User: The target is the carrier domain-containing protein from Phyllobacteriaceae.

Target sequence: MHLDKTHAVRAALSDLLIERGQSPHFGDTDSLFDSGRLDSLAAVKLLMMLESEFGLDLSDPDFEIARIDSLAAILDLVGEGAPA

Starting antibody Fv, numbered sequentially along each chain: VH: QVQLVQSGAEVKKPGASVKVSCKASGYTFDVPYDHWVRQAPGQGLEWMGRIYPSPFFDKYAPRLQDRVTMTRDTSTSTVYMELSSLRSEDTAVYYCARDSYDRDDVYNTMAYWGQGTTVTVSS VL: DVVMTQSPLSLPVTLGQPASISCKSSQSLSYDDENNSLNWFQQRPGQSPRRLIYKASNRSSGVPDRFSGSGSGTDFTLKISRVEAEDVGVYYCMQNYQWPFTFGQGTRLEIK

Folding the sequences together gives this model.
């Protein structure tokens, strides 16, 4: 069973937004963390999901939180972060 | 065409547990949200919870969260709902429901429904 | 929890006539003017529920265009422009605005 990455990431972001009382609707390039719509707890949950479902390497010393600030950024990250 | 096929009727005694299965068949995308909804005889619908592949995103109705567990077997495209410590008030038809796949709108919710599973809890 | 209140709870209708069902929420279901997290379901006698409308006004695939949804914020309406015999059943609104998702009590549509 394979997850569609775009659908899975969008669903996770929408859920995190709802938990914070924020609109679950956003454009693909909308800022989600820098804007304050999501917080550090949401970032932790998202990163663990990206690691467990898509193999994101959280131990990478070059990783920056800005790389998960939008749906588009996250999709680029997990496409580049696919396991070796 | 998506079809959700649930396991057969169950008769249980108070204090027991029940595990209901829901298997997707036909053409499907891997939609991350599978819901369970129940309906007591002559009553309305009650949302019980939703399962997601990552456990951080599972949601359970607060009234049931101590007694309900939802799991998935990806090798068989089957989801399960287990309700423990059964009471007579848990007598209901239990439905699984699945969101429609839409890249632009994940909250296209509960588009497909299983046929229902009758669970009867009686002394 | 968001409380969903439907009216009427019983709706006898003559075949071919319009029907209208109201659903009110205890808080706004709108994040903006275009996005309302409100859904309508139909349950025919002896059958599973079937989704008719999502996001307040979007008809599900295969749902006849005599069904329409409208409203925003806290007030929503399901309309059937011409009731047919197959429309007999119970209609539920449901919010997916916040956890837990909640349903209205249901409106029983009957042919008189």
């Amino acid at each position: 069973m394979h997850l569609d990455k775009t659908h899975a990431v969008r669903a996770a972001l929408s859920d995190l937004l709802i938990e914070r009382g924020q609109s679950p609707h956003f454009g693909d390039t909308d800022s989600l963390f820098d804007s304050g719509r999501l917080d550090s707890l949401a970032a932790v949950k998202l990163l663990m999901m990206l690691e467990s479902e898509f193999g994101l390497d959280l131990s990478d010393p070059d990783f920056e939180i800005a790389r998960i600030d939008s749906l588009a950024a996250i999709l680029d990250l997990v496409g580049e972060g696919a396991p070796a | 065409q998506v079809q959700l096929v649930q396991s057969g009727a169950e008769v249980k005694k108070p204090g027991a547990s029940v595990k209901v299965s829901c298997k997707a068949s036909g053409y499907t995308f891997d939609v991350p949200y599978d819901h369970w909804v129940r309906q007591a005889p002559g009553q309305g619908l009650e949302w019980m919870g939703r399962i997601y592949p990552s456990p951080f995103f599972d949601k359970y109705a607060p009234r049931l969260q101590d007694r309900v567990t939802m799991t998935r077997d990806t090798s068989t495209s089957t989801v399960y709902m287990e309700l423990s410590s059964l009471r007579s008030e848990d007598t209901a038809v239990y439905y699984c429901a699945r969101d429609s796949y839409d890249r632009d709108d994940v909250y296209n919710t509960m588009a497909y429904w299983g046929q229902g599973t009758t669970v009867t809890v009686s002394s | 929890d968001v409380v969903m209140t439907q009216s009427p709870l019983s709706l006898p209708v003559t075949l071919g006539q319009p029907a209208s069902i109201s659903c009110k929420s205890s808080q706004s279901l709108s994040y903006d003017d275009e996005n309302n997290s409100l859904n309508w379901f139909q349950q025919r006698p002896g059958q599973s529920p079937r989704r008719l409308i999502y996001k307040a006004s979007n008809r599900s695939s295969g749902v006849p265009d005599r069904f329409s949804g409208s409203g925003s914020g806290t007030d929503f309406t399901l309309k059937i422009s011409r009731v047919e015999a197959e429309d007999v059943g119970v209609y539920y609104c449901m919010q997916n605005y916040q956890w837990p998702f909640t349903f209205g009590q249901g409106t029983r549509l009957e042919i008189k």

Model: All structures and binding effects here are computed predictions, not laboratory measurements.

User: Characterise the binding outcome of heavy-chain F57R/K59Y/Y107H. F57 rests against target A12, D15, L16 and M49, K59 forms a salt bridge with target E19, and Y107 contacts target I18 and P24.

Model: Predicted binding is severely impaired, so the starting Fv remains the parent sequence. No reliable binding arrangement emerges. Putting a charge into a largely hydrophobic patch and removing a salt bridge could both hurt, but no single mutation can be blamed.

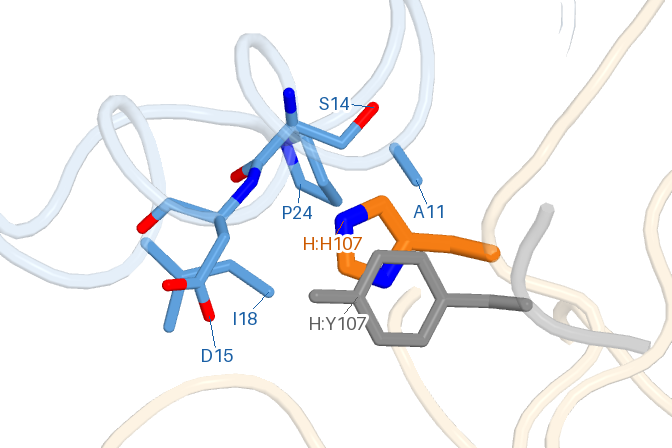
Heavy-chain Y107H near target I18 and P24, with the old side chain gray, the new one orange and target residues blue. These views use one predicted model apiece and draw its polar contacts as dashes; some don't hold up in repeat predictions, and the text doesn't count them.

User: Take heavy-chain Y107L alone, replacing the ring that meets target I18 and P24. Does it retain less affinity than the parent sequence?

Model: No, it is predicted to hold more, and this design becomes the parent sequence. L107 makes no consistent target contact, so the contacts do not explain the gain. Possibly the tyrosine hydroxyl is awkward to accommodate beside these nonpolar residues.

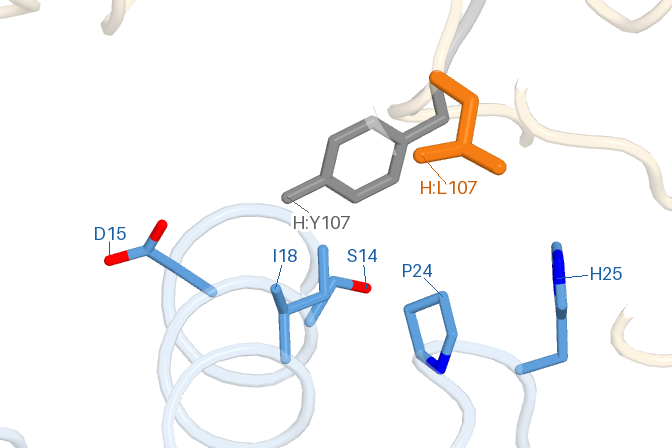
Heavy-chain Y107L near target I18, P24 and H25.

User: With that leucine making no lasting contact, is heavy-chain L107F tolerated without loss of affinity?

Model: Yes, and predicted affinity even improves, so F107 is carried forward. Its ring lies against target P24 and H25, although light-chain W99 loses contact with target I18. Phenylalanine probably suits this loop by offering the proline and histidine rings a flat face without tyrosine's hydroxyl.

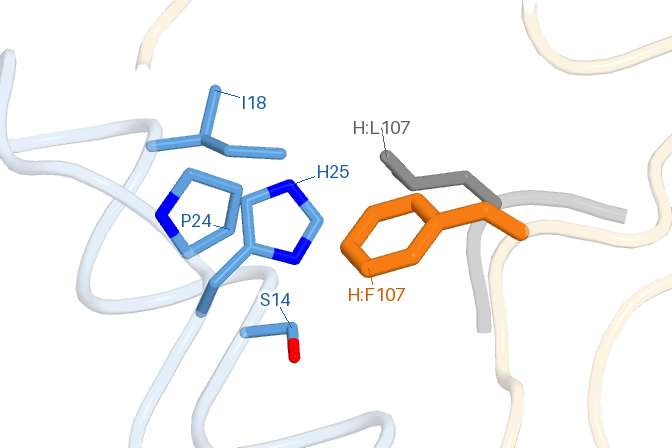
Heavy-chain L107F beside target S14, I18, P24 and H25.

User: Can I order heavy-chain Y52I/Y101N/D102L without worrying about losing binding? Y52 hydrogen-bonds to the target A8 backbone and touches target M49. Y101 hydrogen-bonds to target D4 and leans on target H7, which also hydrogen-bonds with D102's backbone.

Model: No, predicted binding drops sharply, and the parent sequence stays. The complex is too uncertain to assign new contacts. Removing both tyrosines plausibly sacrifices aromatic packing and hydrogen bonds, though their effects cannot be separated from that of D102L.

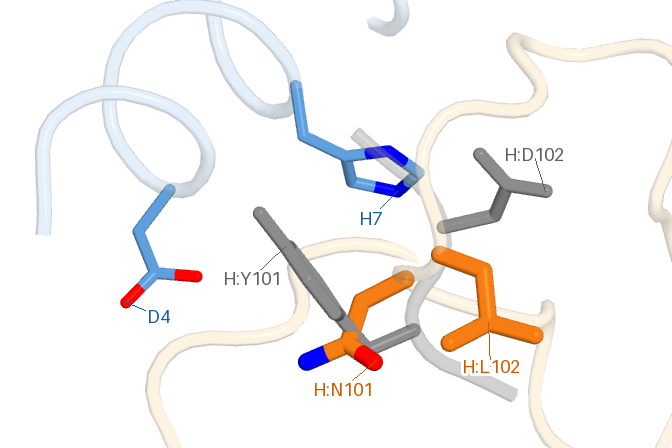
Heavy-chain Y101N/D102L beside target D4 and H7.

User: Light-chain Y97 only grazes target I18. If Y97R were made, would you call the result a stronger or weaker binder?

Model: Weaker, by prediction, so Y97 stays. The arginine just brushes target I18 and Q22, while heavy-chain F57 loses target D15 and light-chain Y31 loses target Q22. A charge with no acidic partner on the target may unsettle the surrounding packing.

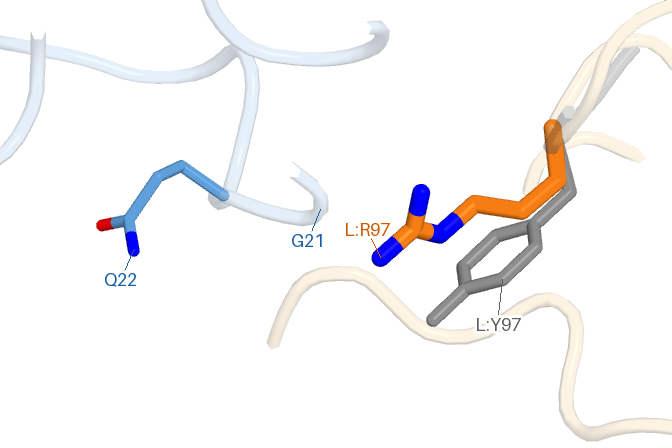
Light-chain Y97R near target G21 and Q22.

User: Light-chain N35 sits against target H25. Characterise the binding outcome of N35D.

Model: Predicted binding is essentially unchanged, and the parent sequence keeps N35. Aspartate only skims target H25, which also loses contact with heavy-chain F107, while heavy-chain D30 gains contact with target L3. These shifts may offset each other, and the added charge brings no evident benefit.

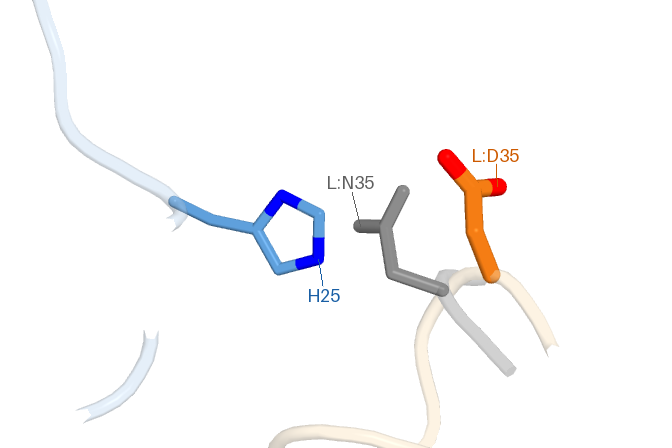
Light-chain N35D beside target H25.

User: Does heavy-chain V31I/Y33R/F56Y retain less affinity than the parent sequence? V31 grazes target L3 and H7, Y33 hydrogen-bonds to target D15 and the A11 backbone, and F56 contacts target K45 and M48.

Model: Yes, it is predicted to retain far less, and the design is dropped. I31 reaches target A8, E53 and F54, and Y56 keeps only target M48. R33 touches target A11 without the tyrosine's hydrogen bonds. Heavy-chain P32 and Y101 also lose target H7 and D4, respectively. The lost hydrogen bonds are a plausible cause, but no mutation is isolated.

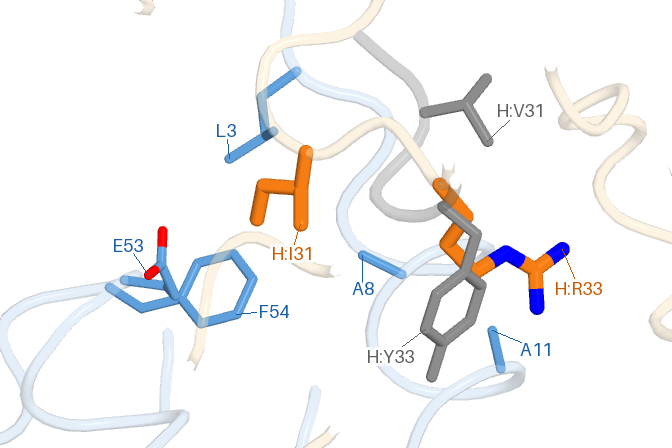
Heavy-chain V31I/Y33R near target A8, A11, E53 and F54, with the old binder laid onto the new pose.

User: Is heavy-chain V31N/Y33G with light-chain Y31P tolerated without loss of affinity? Heavy-chain V31 again skims target L3 and H7, and Y33 bonds to target A11 and D15. Light-chain Y31 covers target Q22, S23 and P24.

Model: No, much of the predicted affinity is lost, so the parent sequence stands. Heavy-chain N31 contacts target L3, D4 and H7, hydrogen-bonding to the D4 backbone. However, heavy-chain G33 has no stable contact, Y52 loses its bond to target A8, and light-chain P31 keeps only target S23. Removing the aromatic side chains probably outweighs the gains.

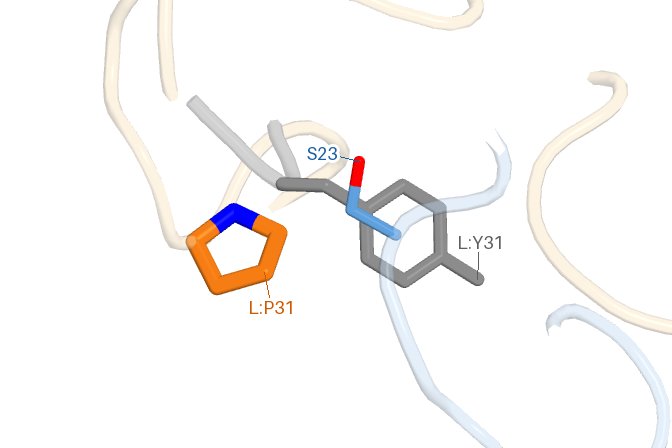
Light-chain Y31P beside target S23, with the old binder laid onto the new pose.

User: Can I order heavy-chain D30N/R103P/F107M without worrying about losing binding? D30 shares a backbone hydrogen bond with target H2, R103 hydrogen-bonds to target T6 and pairs with target E80, and F107 contacts target P24 and H25.

Model: No, binding is expected to drop, and none of these is carried forward here. Only glancing contacts remain at these positions: N30 with target H2, L3 and D4, P103 with target H7 and R10, and M107 with target I18 and H25. Heavy-chain D104 also loses its salt bridge to target R10. Lost polar bonds and lost ring packing may both contribute.

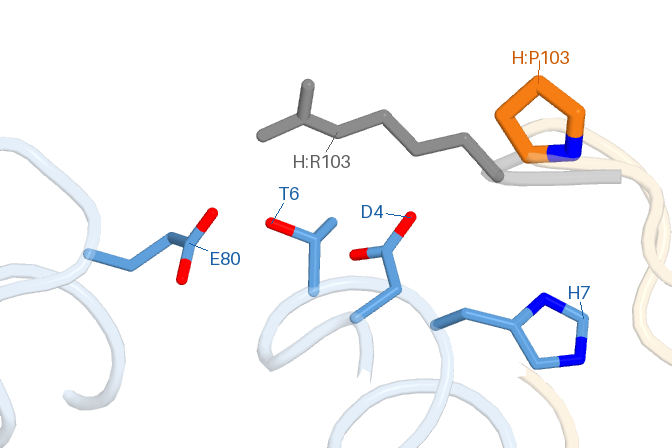
Heavy-chain R103P near target D4, T6, H7 and E80.

User: If heavy-chain V31L/R103P and light-chain Y31W were made, would you call the result stronger or weaker? Heavy-chain V31 brushes target L3 and H7, R103 engages target T6 and E80, and light-chain Y31 spans target Q22 to P24.

Model: Stronger, as modelled, and this becomes the parent sequence. Heavy-chain L31 only grazes target L3, while the P103 backbone hydrogen-bonds to target R10. Light-chain W31 spreads across target G21 through H25. Its larger ring may cover this loop better, and proline may stiffen CDR-H3, but the credit cannot be divided.

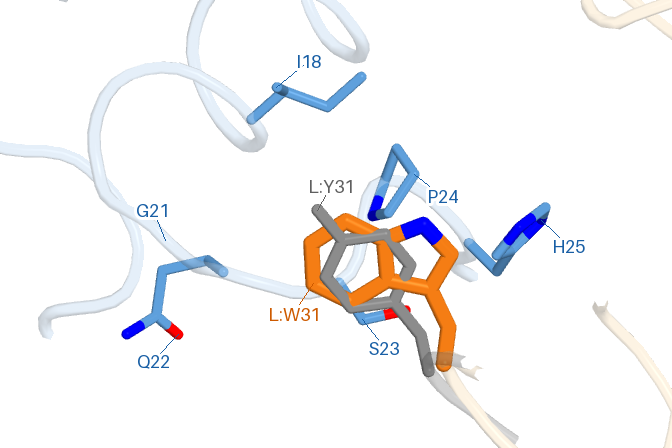
Light-chain Y31W beside target I18 and G21 through H25.

User: Heavy-chain V106 nestles against target H7, R10 and A11. Characterise the binding outcome of V106T.

Model: Computed binding is about the same, so V106 stays. Threonine keeps those contacts, though heavy-chain F56 loses target K45. Valine and threonine share a branched shape, which may matter more than polarity against this helix.

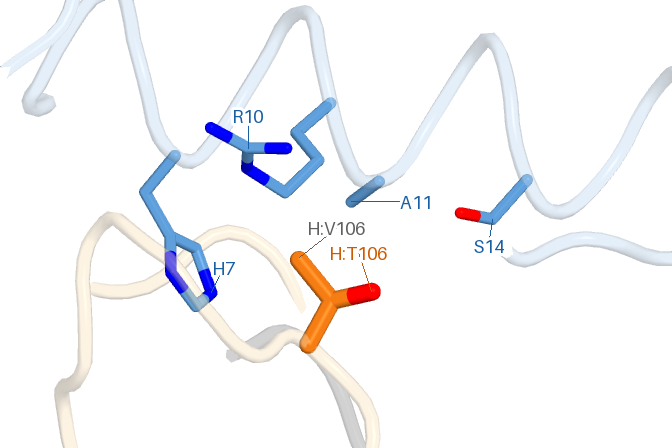
Heavy-chain V106T beside target H7, R10, A11 and S14.

User: Light-chain W31 covers target G21 through H25. Does the W31V variant retain less affinity than the parent sequence?

Model: Yes, far less in the prediction, so W31 stays. Valine reaches only target S23, and heavy-chain F29, D30 and F57 lose interactions with target D4, H2 and D15, respectively. This single mutation suggests that a broad ring here helps seat the whole antibody.

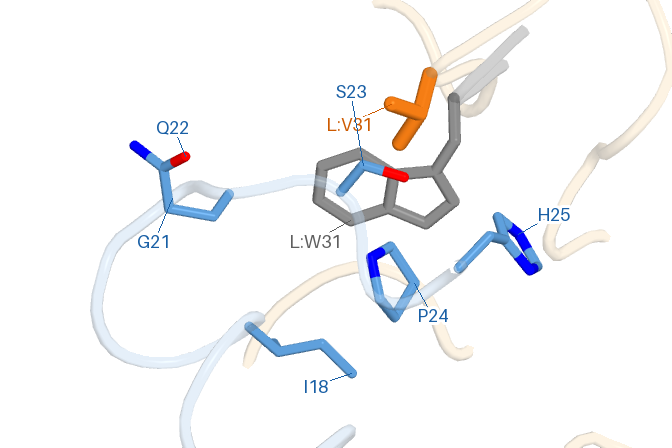
Light-chain W31V beside target I18 and G21 through H25.

User: Heavy-chain D104 forms a salt bridge with target R10. Is D104E tolerated without loss of affinity?

Model: Yes, with predicted affinity about unchanged, and the parent sequence keeps D104. The longer glutamate makes only slight contact with target R10. Either that salt bridge contributes little, or a nearby negative charge is enough.

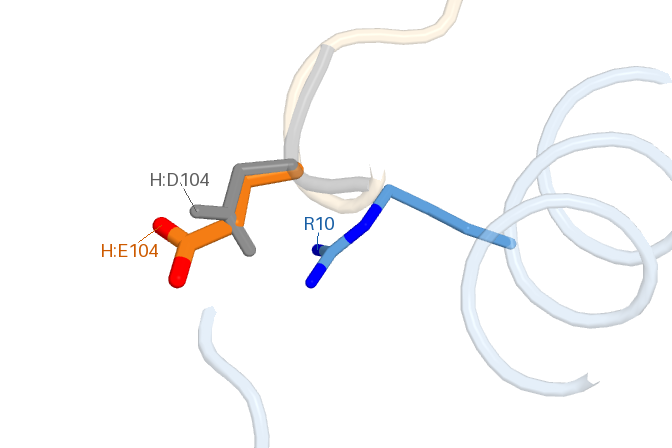
Heavy-chain D104E beside target R10.

User: Can I order heavy-chain T28S/P32M with light-chain N35Q without worrying about losing binding? T28 grazes target M1, P32 rests on target H7, and N35 meets target H25.

Model: No, predicted binding drops, and the design is set aside. S28 has no lasting contact, while M32 and Q35 keep their partners. Heavy-chain L31 gains target A8 and F54, but D30 loses its backbone bond to target H2. Replacing the rigid proline might reshape CDR-H1, although the other mutations could also matter.

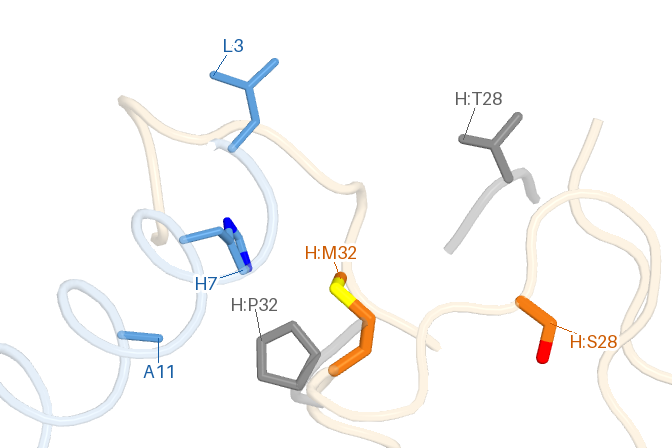
Heavy-chain T28S/P32M with target L3, H7 and A11.

User: Heavy-chain D102 hydrogen-bonds through its backbone to target H7. If D102G were made, would you call the result a stronger or weaker binder?

Model: Weaker, by prediction, so D102 stays. Glycine makes no steady contact. Heavy-chain V106 and light-chain W31 gain some packing, but heavy-chain Y101 and D30 lose their hydrogen bonds to target D4 and H2. Glycine's flexibility probably loosens CDR-H3, so even a backbone contact can depend on the side chain.

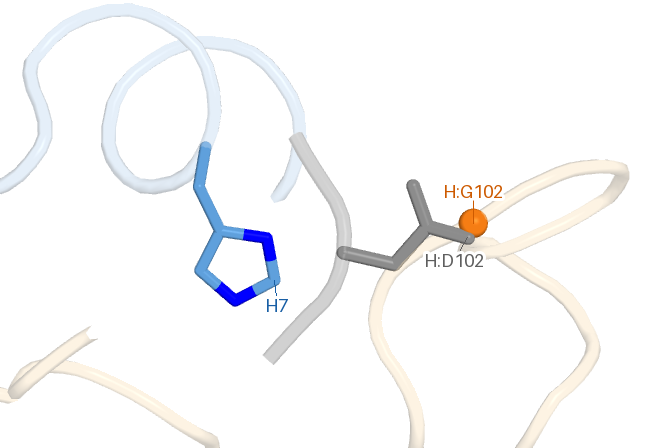
Heavy-chain D102G beside target H7.

User: Which design is best overall, and what does this target want from a binder?

Model: The best carries heavy-chain V31L/R103P/Y107F and light-chain Y31W. It is predicted to bind far better than the start, with moderate confidence in the modelled interface.

Its sequence: VH: QVQLVQSGAEVKKPGASVKVSCKASGYTFDLPYDHWVRQAPGQGLEWMGRIYPSPFFDKYAPRLQDRVTMTRDTSTSTVYMELSSLRSEDTAVYYCARDSYDPDDVFNTMAYWGQGTTVTVSS VL: DVVMTQSPLSLPVTLGQPASISCKSSQSLSWDDENNSLNWFQQRPGQSPRRLIYKASNRSSGVPDRFSGSGSGTDFTLKISRVEAEDVGVYYCMQNYQWPFTFGQGTRLEIK

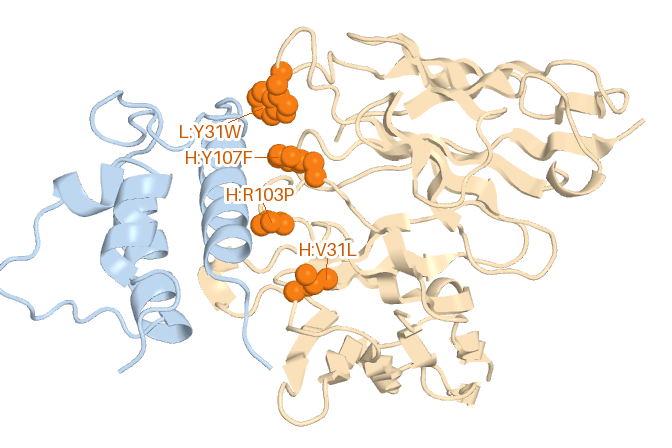
The final complex, with the target pale blue, the binder pale orange and side chains that differ from the start as orange spheres.

The predictions most clearly favor broad aromatic faces against the target's G21 to H25 loop: tryptophan at light-chain 31, and phenylalanine over leucine or tyrosine at heavy-chain 107.

Elsewhere, the favored design keeps heavy-chain Y33, Y52 and Y101 for hydrogen bonds and packing, and F56 and F57 against the hydrophobic patch around target M48 and M49. Heavy-chain R50 and K59 supply positive charges for target D15 and E19. Support for these residues comes from modelled contacts and, for most, combined mutations, so their individual importance is uncertain.

Heavy-chain V106T, heavy-chain D104E and light-chain N35D each appear tolerated. The predictions argue against shrinking light-chain W31, placing arginine at light-chain 97 or glycine at heavy-chain 102, and removing several interface aromatics at once.